Scientist: The target is a WXG100 family type VII secretion target from Kitasatospora. Where does our 63-residue minibinder sit on it?

Target: MASDNTITPAEFKVDLAQLADAIVIVGARKDSITNEVSIINGIFQQAESCWTGPAGTSFASFQAEFTQDMLALNDLLAEMVTRMTAAHDQYVQVEEANTANFQTSKA

Starting binder: DDEILALFLEARGVAERVLRNIDEMLEAVGDDEERVETLGKIQSISKRIHSTISSLVELARNL

Modelled complex:
Amino acid sequence: MASDNTITPAEFKVDLAQLADAIVIVGARKDSITNEVSIINGIFQQAESCWTGPAGTSFASFQAEFTQDMLALNDLLAEMVTRMTAAHDQYVQVEEANTANFQTSKA
Amino acid sequence: DDEILALFLEARGVAERVLRNIDEMLEAVGDDEERVETLGKIQSISKRIHSTISSLVELARNL
């Protein structure tokens, strides 16, 4: 039996609030990155009209690689939000179960 | 905890690769003023993306 196997309700609520705040921050930062990628895509459209020949071919390859990297970045950020949200929901369920078990043990 | 930080570090790695690719393109275009200006705009925005992800890495370390 571990000496530290239970979290008090106050400690659990503080940790849960910190996680909820972090989820909001991560979501806002993900949205900011999405907007900046949109700005870059506008620059790509502009550059397509100006870049021709061999330099245009190199730019198209760069643009394709950039697009793939931004999709990978978006997927990583989305997965992070999903995992943080799942952890938050799991902590809520654990608190609800602990509260129910505590009430039952007093009966 | 460690897995959450690992995902943010991976995202920062992607942003760092993007910055390296921009540097390679800047070297390739040489002194072409128009192309240098275009890549410079993309670089500036990409550096902001990297900075934003770096702040997320620090947030994850504090969780």

Colleague: Its two helices lie along a largely helical, hydrophobic surface dotted with charged residues. All structures here are computed, and binding changes come from a model's assessment of each predicted interface, not from measurement.

Scientist: The first trial is Ile45→Val in the binder's second helix, where isoleucine touches target Glu36, Ile39 and Ile40. What happens?

Colleague: Predicted binding is weaker. Valine keeps Glu36 and Ile40 but loses Ile39, probably because it is one carbon short.

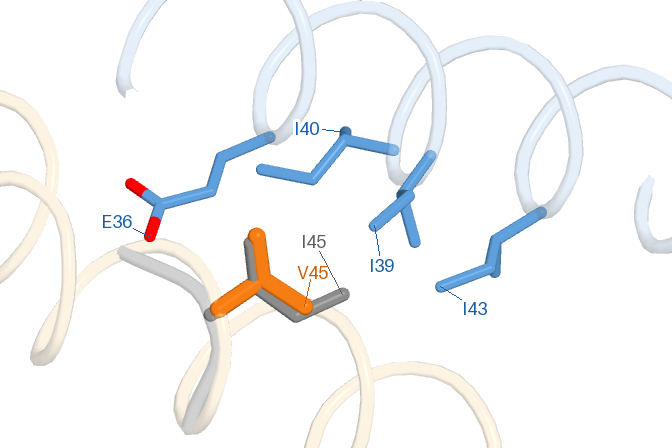
Ile45→Val, with the old side chain gray, the new one orange, and target Glu36, Ile39, Ile40 and Ile43 blue. These views use one predicted model apiece and draw its polar contacts as dashes; the text follows the consensus of the predictions, so the two can differ.

Scientist: What about Ala11→Phe, in the first helix? The alanine rests against target Leu76.

Colleague: Computed binding goes down sharply. The binder can't be placed reliably, so there are no new contacts to read. The ring may be too bulky here.

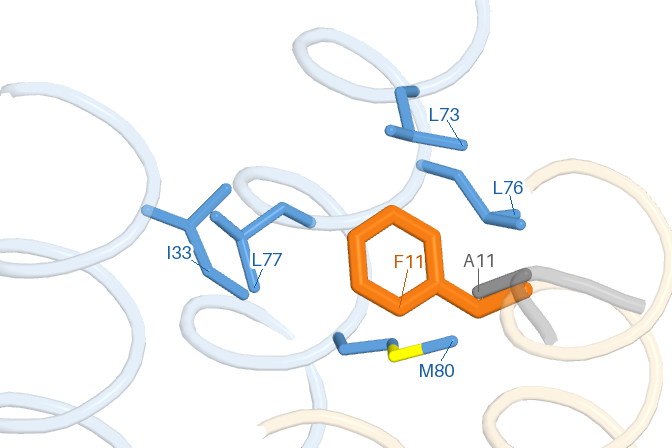
Ala11→Phe with target Leu73, Leu76, Leu77 and Met80.

Scientist: Next is Leu7→Phe/Arg17→Phe/Ile49→Leu/Leu56→Asp. On the target, Glu79 and Met80 meet binder Leu7, Asp69 pairs with Arg17, Ile33 and Glu36 meet Ile49, and Val26 and Arg29 meet Leu56.

Colleague: The set is predicted to destabilize the complex greatly, and its arrangement is uncertain. Removing a salt bridge and putting a charge against Val26 are plausible costs, but neither is tested alone.

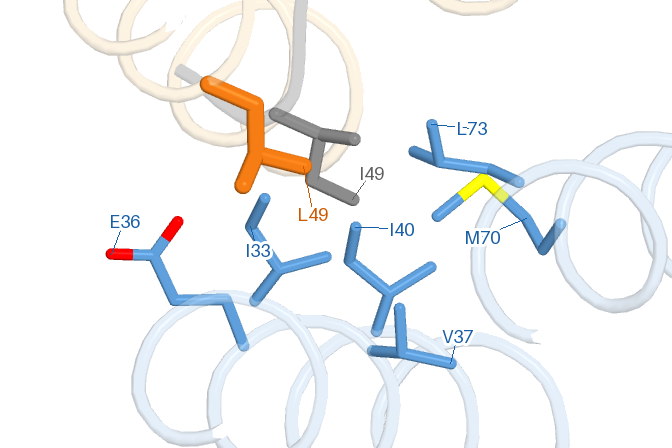
Ile49→Leu with target Ile33, Glu36, Val37 and Ile40.

Scientist: And Ala11→Trp, again replacing the alanine beside target Leu76?

Colleague: It underperforms badly in silico. Tryptophan reaches target Leu73, Leu76, Leu77 and Met80, but binder Leu7 loses target Glu79, and binder Glu10 loses Leu76. Both aromatic results suggest that a small residue lets the helix sit close. The starting design remains the current lead.

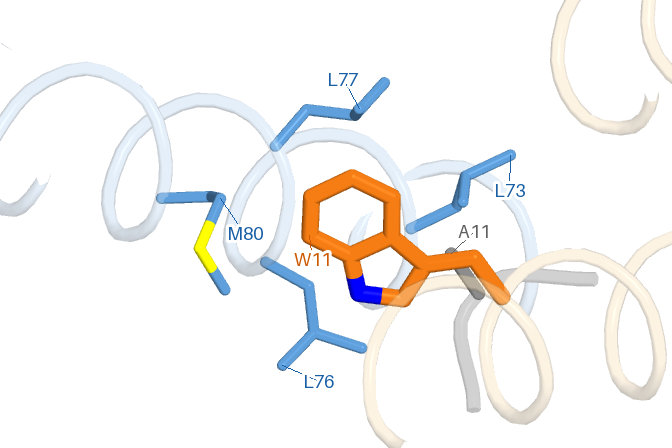
Ala11→Trp with target Leu73, Leu76, Leu77 and Met80.

Scientist: Binder Glu3, near the start of the first helix, forms a salt bridge with target Arg83. What does Glu3→Asp do?

Colleague: Computed binding goes up, and this becomes the current lead. Aspartate makes the same bridge, so the contacts don't explain the gain. Perhaps the shorter side chain gives up less freedom on pairing.

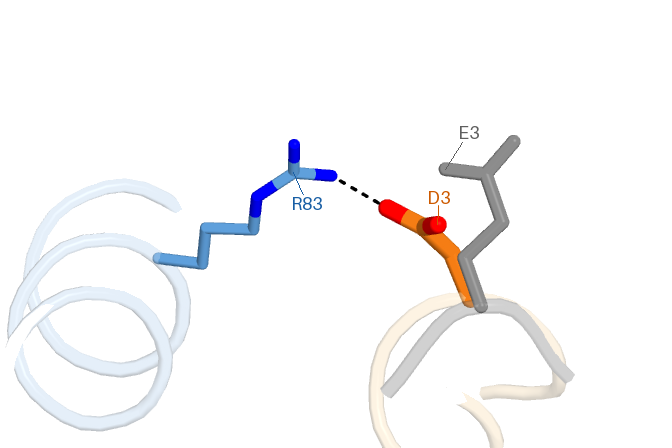
Glu3→Asp with target Arg83.

Scientist: Now Asp3→Glu/Thr38→Ile/Lys41→Arg/Leu63→Gln. In that order, the old residues pair with target Arg83, lean on Trp51, graze Ile43 and touch Ala22.

Colleague: Predicted binding is far weaker, and the binder sits differently. Its Ile38 now meets target Met80 and Arg83, and its Arg41 meets Leu76, while its Glu3 and Gln63 skim Cys50 and Ala55, respectively. With the whole interface rearranged, no single substitution can be blamed.

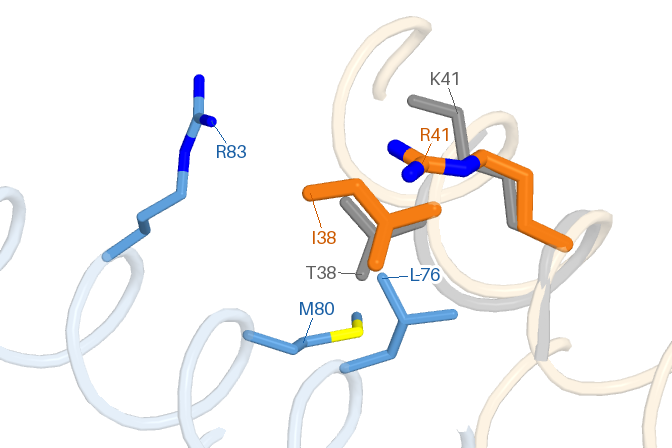
Thr38→Ile/Lys41→Arg with target Leu76, Met80 and Arg83, the old binder overlaid on the new pose.

Scientist: Ser55, in the binder's second helix, has no consistent target partner. How does Ser55→Glu fare?

Colleague: It is predicted to stabilize the complex, so Glu55 joins Asp3 in the current lead. The glutamate forms a salt bridge with target Arg29, and a negative charge near that arginine is the likely benefit.

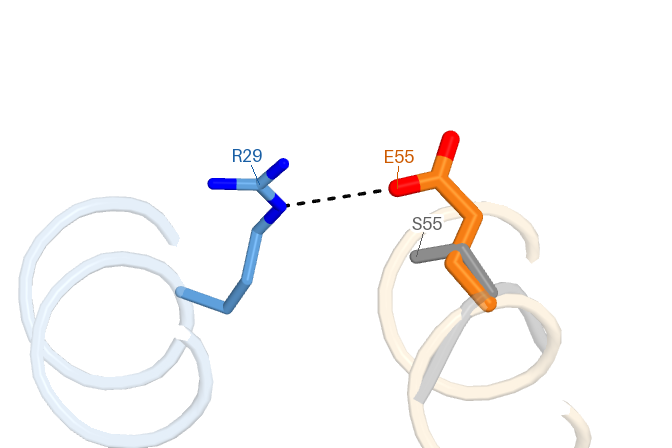
Ser55→Glu with target Arg29.

Scientist: Then comes Asp3→Glu/Gly13→Ala/Arg35→Lys/Ser46→Asn. Asp3 pairs with target Arg83, and Gly13 has no regular contact. Arg35 hydrogen-bonds to the target's Cys50 backbone and lies against Trp51, while Ser46 brushes target Ile40 and Phe66.

Colleague: Computed binding drops steeply. Glu3 keeps the bridge, Ala13 stays unengaged, and Asn46 adds only a faint touch on target Met70. Lys35 keeps Trp51 but loses the hydrogen bond. Binder Met25 gains target Ser58, while binder Phe8 and Val18 lose Met84 and Met70, respectively. These losses may compound the cost of undoing Asp3.

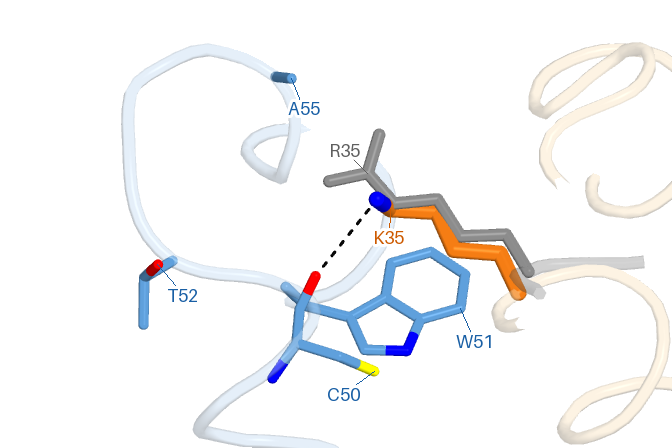
Arg35→Lys with target Cys50, Trp51, Thr52 and Ala55.

Scientist: What of Val18→Arg/Ala28→Glu/Arg35→Lys/Thr38→Ile? Val18 touches target Phe66, Asp69 and Met70, and Ala28 has no lasting partner. Arg35 holds target Cys50 and Trp51, and Thr38 just reaches target Ile43, Ala47 and Trp51.

Colleague: Predicted binding is stronger, and all four enter the current lead. Arg18 lies along target Glu65 and Phe66 and forms a salt bridge with Asp69. Glu28 hydrogen-bonds to target Ser58, Lys35 retains both of arginine's contacts, and Ile38 settles against target Ala47, Cys50 and Trp51. Binder Ile22 also gains Phe66, while binder Ile42 loses target Ile40. New polar bonds or fuller hydrophobic packing could be responsible, but this trial can't separate them.

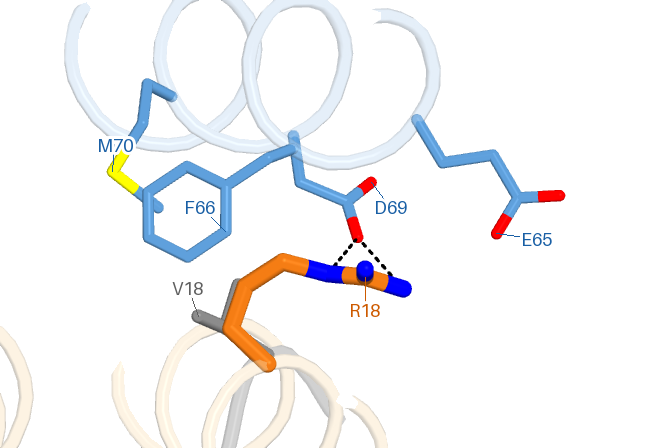
Val18→Arg with target Glu65, Phe66, Asp69 and Met70.

Scientist: Lys35→Tyr/Ile38→Met/Leu39→Arg/Leu59→Arg changes the second helix. The first three old residues surround target Trp51, with Leu39 also on Phe62, and Leu59 covers target Ala22 and Ile25.

Colleague: This variant underperforms severely in silico, with no dependable placement on the target. A likely cause is putting charged arginines where two leucines cover hydrophobic surface, though the other substitutions may contribute.

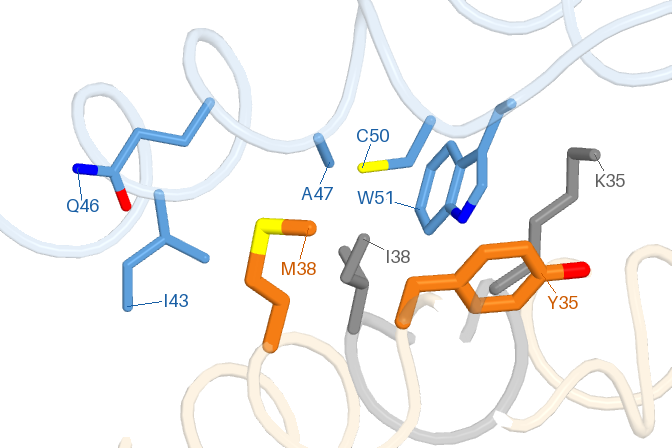
Lys35→Tyr/Ile38→Met with target Ala47, Cys50 and Trp51.

Scientist: And Ile22→Trp/Lys41→Val/Ile42→Val/Ile45→Trp? Ile22 meets target Phe62 and Phe66, and Lys41 grazes target Ile43. Ile42 sits on target Ile43, Phe44 and Phe66, and Ile45 on Glu36, Ile39 and Ile40.

Colleague: Predicted binding is much weaker. Trp22 keeps only Phe62, and Val42 trades Phe66 for Ile40, while Val41 and Trp45 keep the old partners. Binder Met25 gains target Ser58, but binder Arg18, Ile38 and Leu39 lose Glu65, Cys50 and Phe62, respectively. Resizing several central side chains probably spoils their fit around the target's aromatic rings.

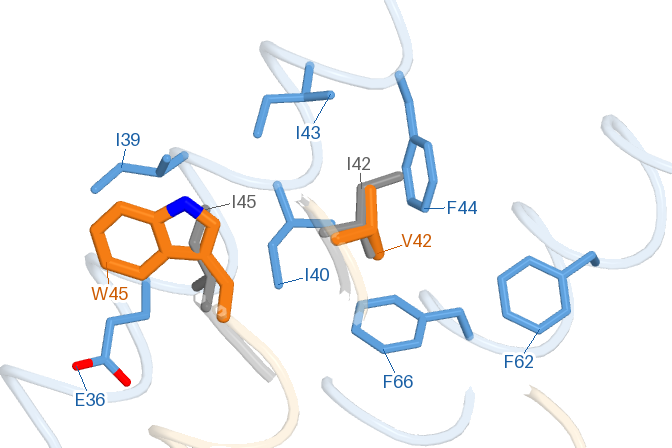
Ile42→Val/Ile45→Trp with target Ile39, Ile40, Ile43, Phe44 and Phe66.

Scientist: Binder Arg48 makes a salt bridge with target Glu36. What follows from Arg48→Gln?

Colleague: Computed binding is essentially unchanged, and the current lead keeps arginine. Glutamine still rests against Glu36, so the charge pair seems dispensable, as is common where water competes for charged groups.

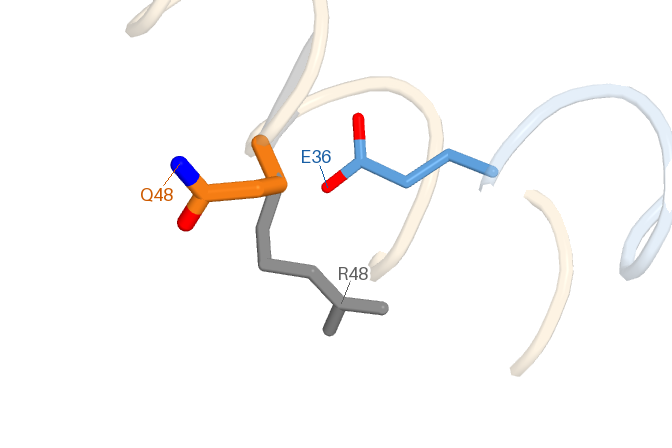
Arg48→Gln with target Glu36.

Scientist: How about Arg18→Glu? The arginine touches target Glu65 and Phe66 and pairs with Asp69.

Colleague: It performs about equally in silico, so Arg18 stays. Glutamate touches Phe66 and Asp69 despite sharing the aspartate's charge. Binder Asn21 gains a hydrogen bond to Glu65 and binder Ile42 regains target Ile40, while binder Ile22 loses Phe66. The gains may compensate, or the arginine's bridge may simply contribute little.

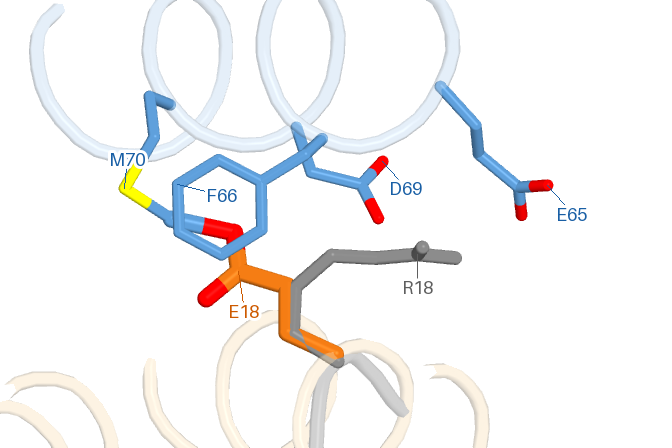
Arg18→Glu with target Glu65, Phe66, Asp69 and Met70.

Scientist: Consider Leu7→Ile/Glu55→Lys/Leu59→Ala/Leu63→Tyr. Leu7 contacts target Glu79, Met80 and Arg83, and Glu55 pairs with target Arg29. Leu59 covers target Ala22 and Ile25, and the terminal Leu63 covers target Gln18, Leu19 and Ala22.

Colleague: Computed binding goes down. Ile7 keeps those partners and adds target Leu76, but Lys55 brings a positive charge near Arg29, Ala59 loses steady contact, and Tyr63 only skims Gln18. Contacts shift elsewhere too, with binder Ile4 and Phe8 leaving target Met84. Repulsion and lost packing at the binder's tail are both reasonable suspects.

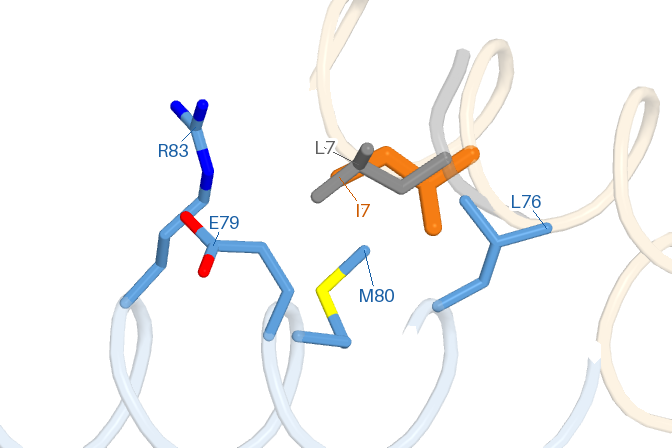
Leu7→Ile with target Leu76, Glu79, Met80 and Arg83.

Scientist: What does Glu55→Asp do, shortening the side chain that pairs with target Arg29?

Colleague: Predicted binding holds level, and Glu55 stays. Aspartate has no persistent target contact, so the bridge itself seems unnecessary. Longer-range attraction to Arg29 could explain why either acid serves.

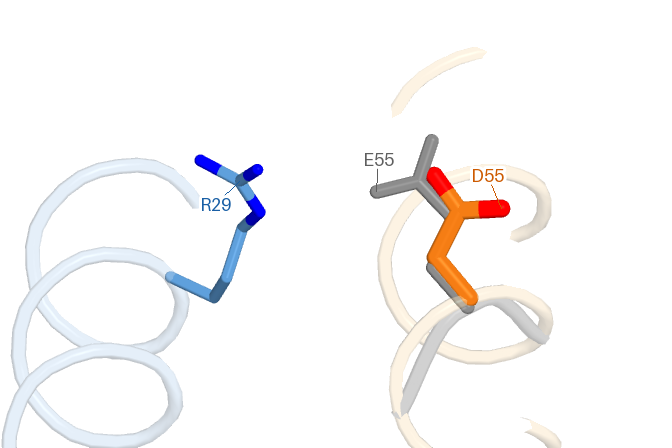
Glu55→Asp with target Arg29.

Scientist: Next, Arg18→Ile/Met25→Glu/Lys35→Asp/Ile45→Val. Arg18 engages target Glu65, Phe66 and Asp69, and Met25 lies on target Phe59 and Phe62. Lys35 holds target Cys50 and Trp51, and Ile45 spans target Glu36, Ile39 and Ile40.

Colleague: Together they are predicted to destabilize the complex substantially. Ile18 touches target Phe66, Asp69 and Met70 without a salt bridge. Glu25 keeps Phe62 and hydrogen-bonds to target Ser58 and the Phe59 backbone. Asp35 loses the Cys50 bond, and Val45 again loses Ile39. That valine is unfavorable alone in the starting design, and drawing a carboxylate out of water beside aromatic rings may add to the cost.

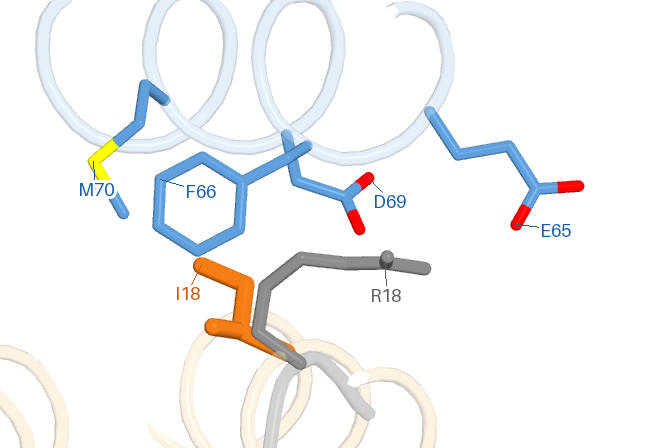
Arg18→Ile with target Glu65, Phe66, Asp69 and Met70.

Scientist: And Ile38→Phe, where isoleucine sits against target Ala47, Cys50 and Trp51?

Colleague: Computed binding hardly moves, so Ile38 is retained. The ring keeps those partners and adds target Gln46. Binder Lys35 gains packing against Cys50, while binder Phe8 loses target Met84. There appears to be room for a ring here, but no clear reward.

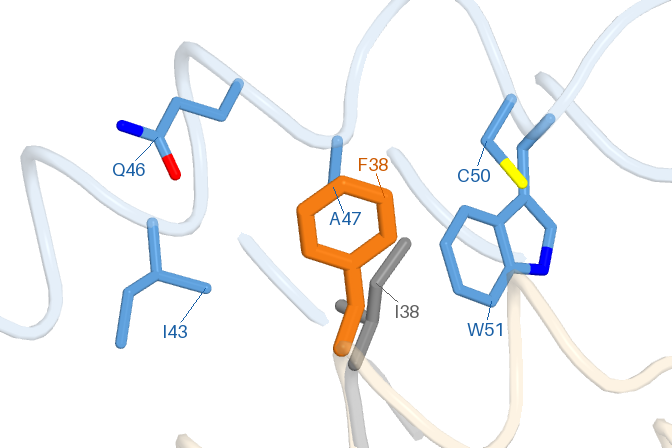
Ile38→Phe with target Gln46, Ala47, Cys50 and Trp51.

Scientist: Which design is best overall?

Colleague: The one carrying Glu3→Asp/Val18→Arg/Ala28→Glu/Arg35→Lys/Thr38→Ile/Ser55→Glu. Its predicted binding is far stronger than the starting design's, and its interface is modelled with confidence.

Its sequence is: DDDILALFLEARGVAERRLRNIDEMLEEVGDDEEKVEILGKIQSISKRIHSTISELVELARNL

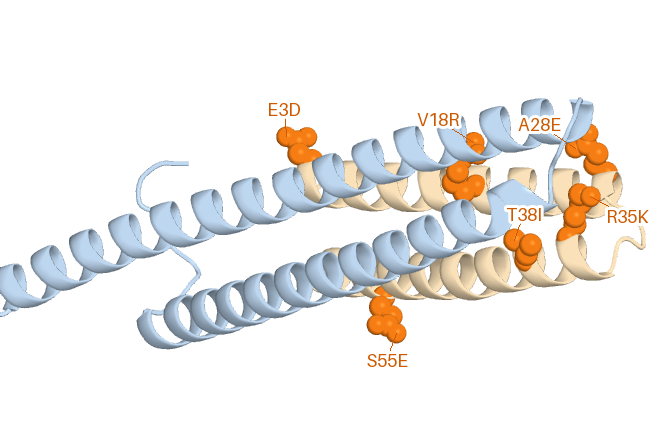
The final complex, with the target pale blue, the binder pale orange, and side chains that differ from the start as orange spheres.

Scientist: So what does this target want from a binder?

Colleague: The predictions favor a long, closely fitted hydrophobic face. Binder Ile4, Leu7 and Phe8 cover the area around target Met80 and Met84. Binder Ile22, Met25, Ile38, Leu39 and Ile42 cover the aromatic patch around target Trp51, Phe62 and Phe66. Binder Ile45, Ile49, Ile53, Leu56, Leu59 and Leu63 continue the strip from target Ile40 to Ala22. Much of that rests on contacts and grouped substitutions.

Single substitutions give clearer preferences on the binder: small alanine at 11, isoleucine over valine at 45, aspartate over glutamate at 3, and either acid at 55. There is latitude for arginine or glutamate at 18, isoleucine or phenylalanine at 38, and arginine or glutamine at 48.

The predictions argue against aromatic bulk at 11 and, less directly, against charges replacing the hydrophobic residues at 25, 39, 56 and 59. They favor side chains that fit over ones that merely add contacts.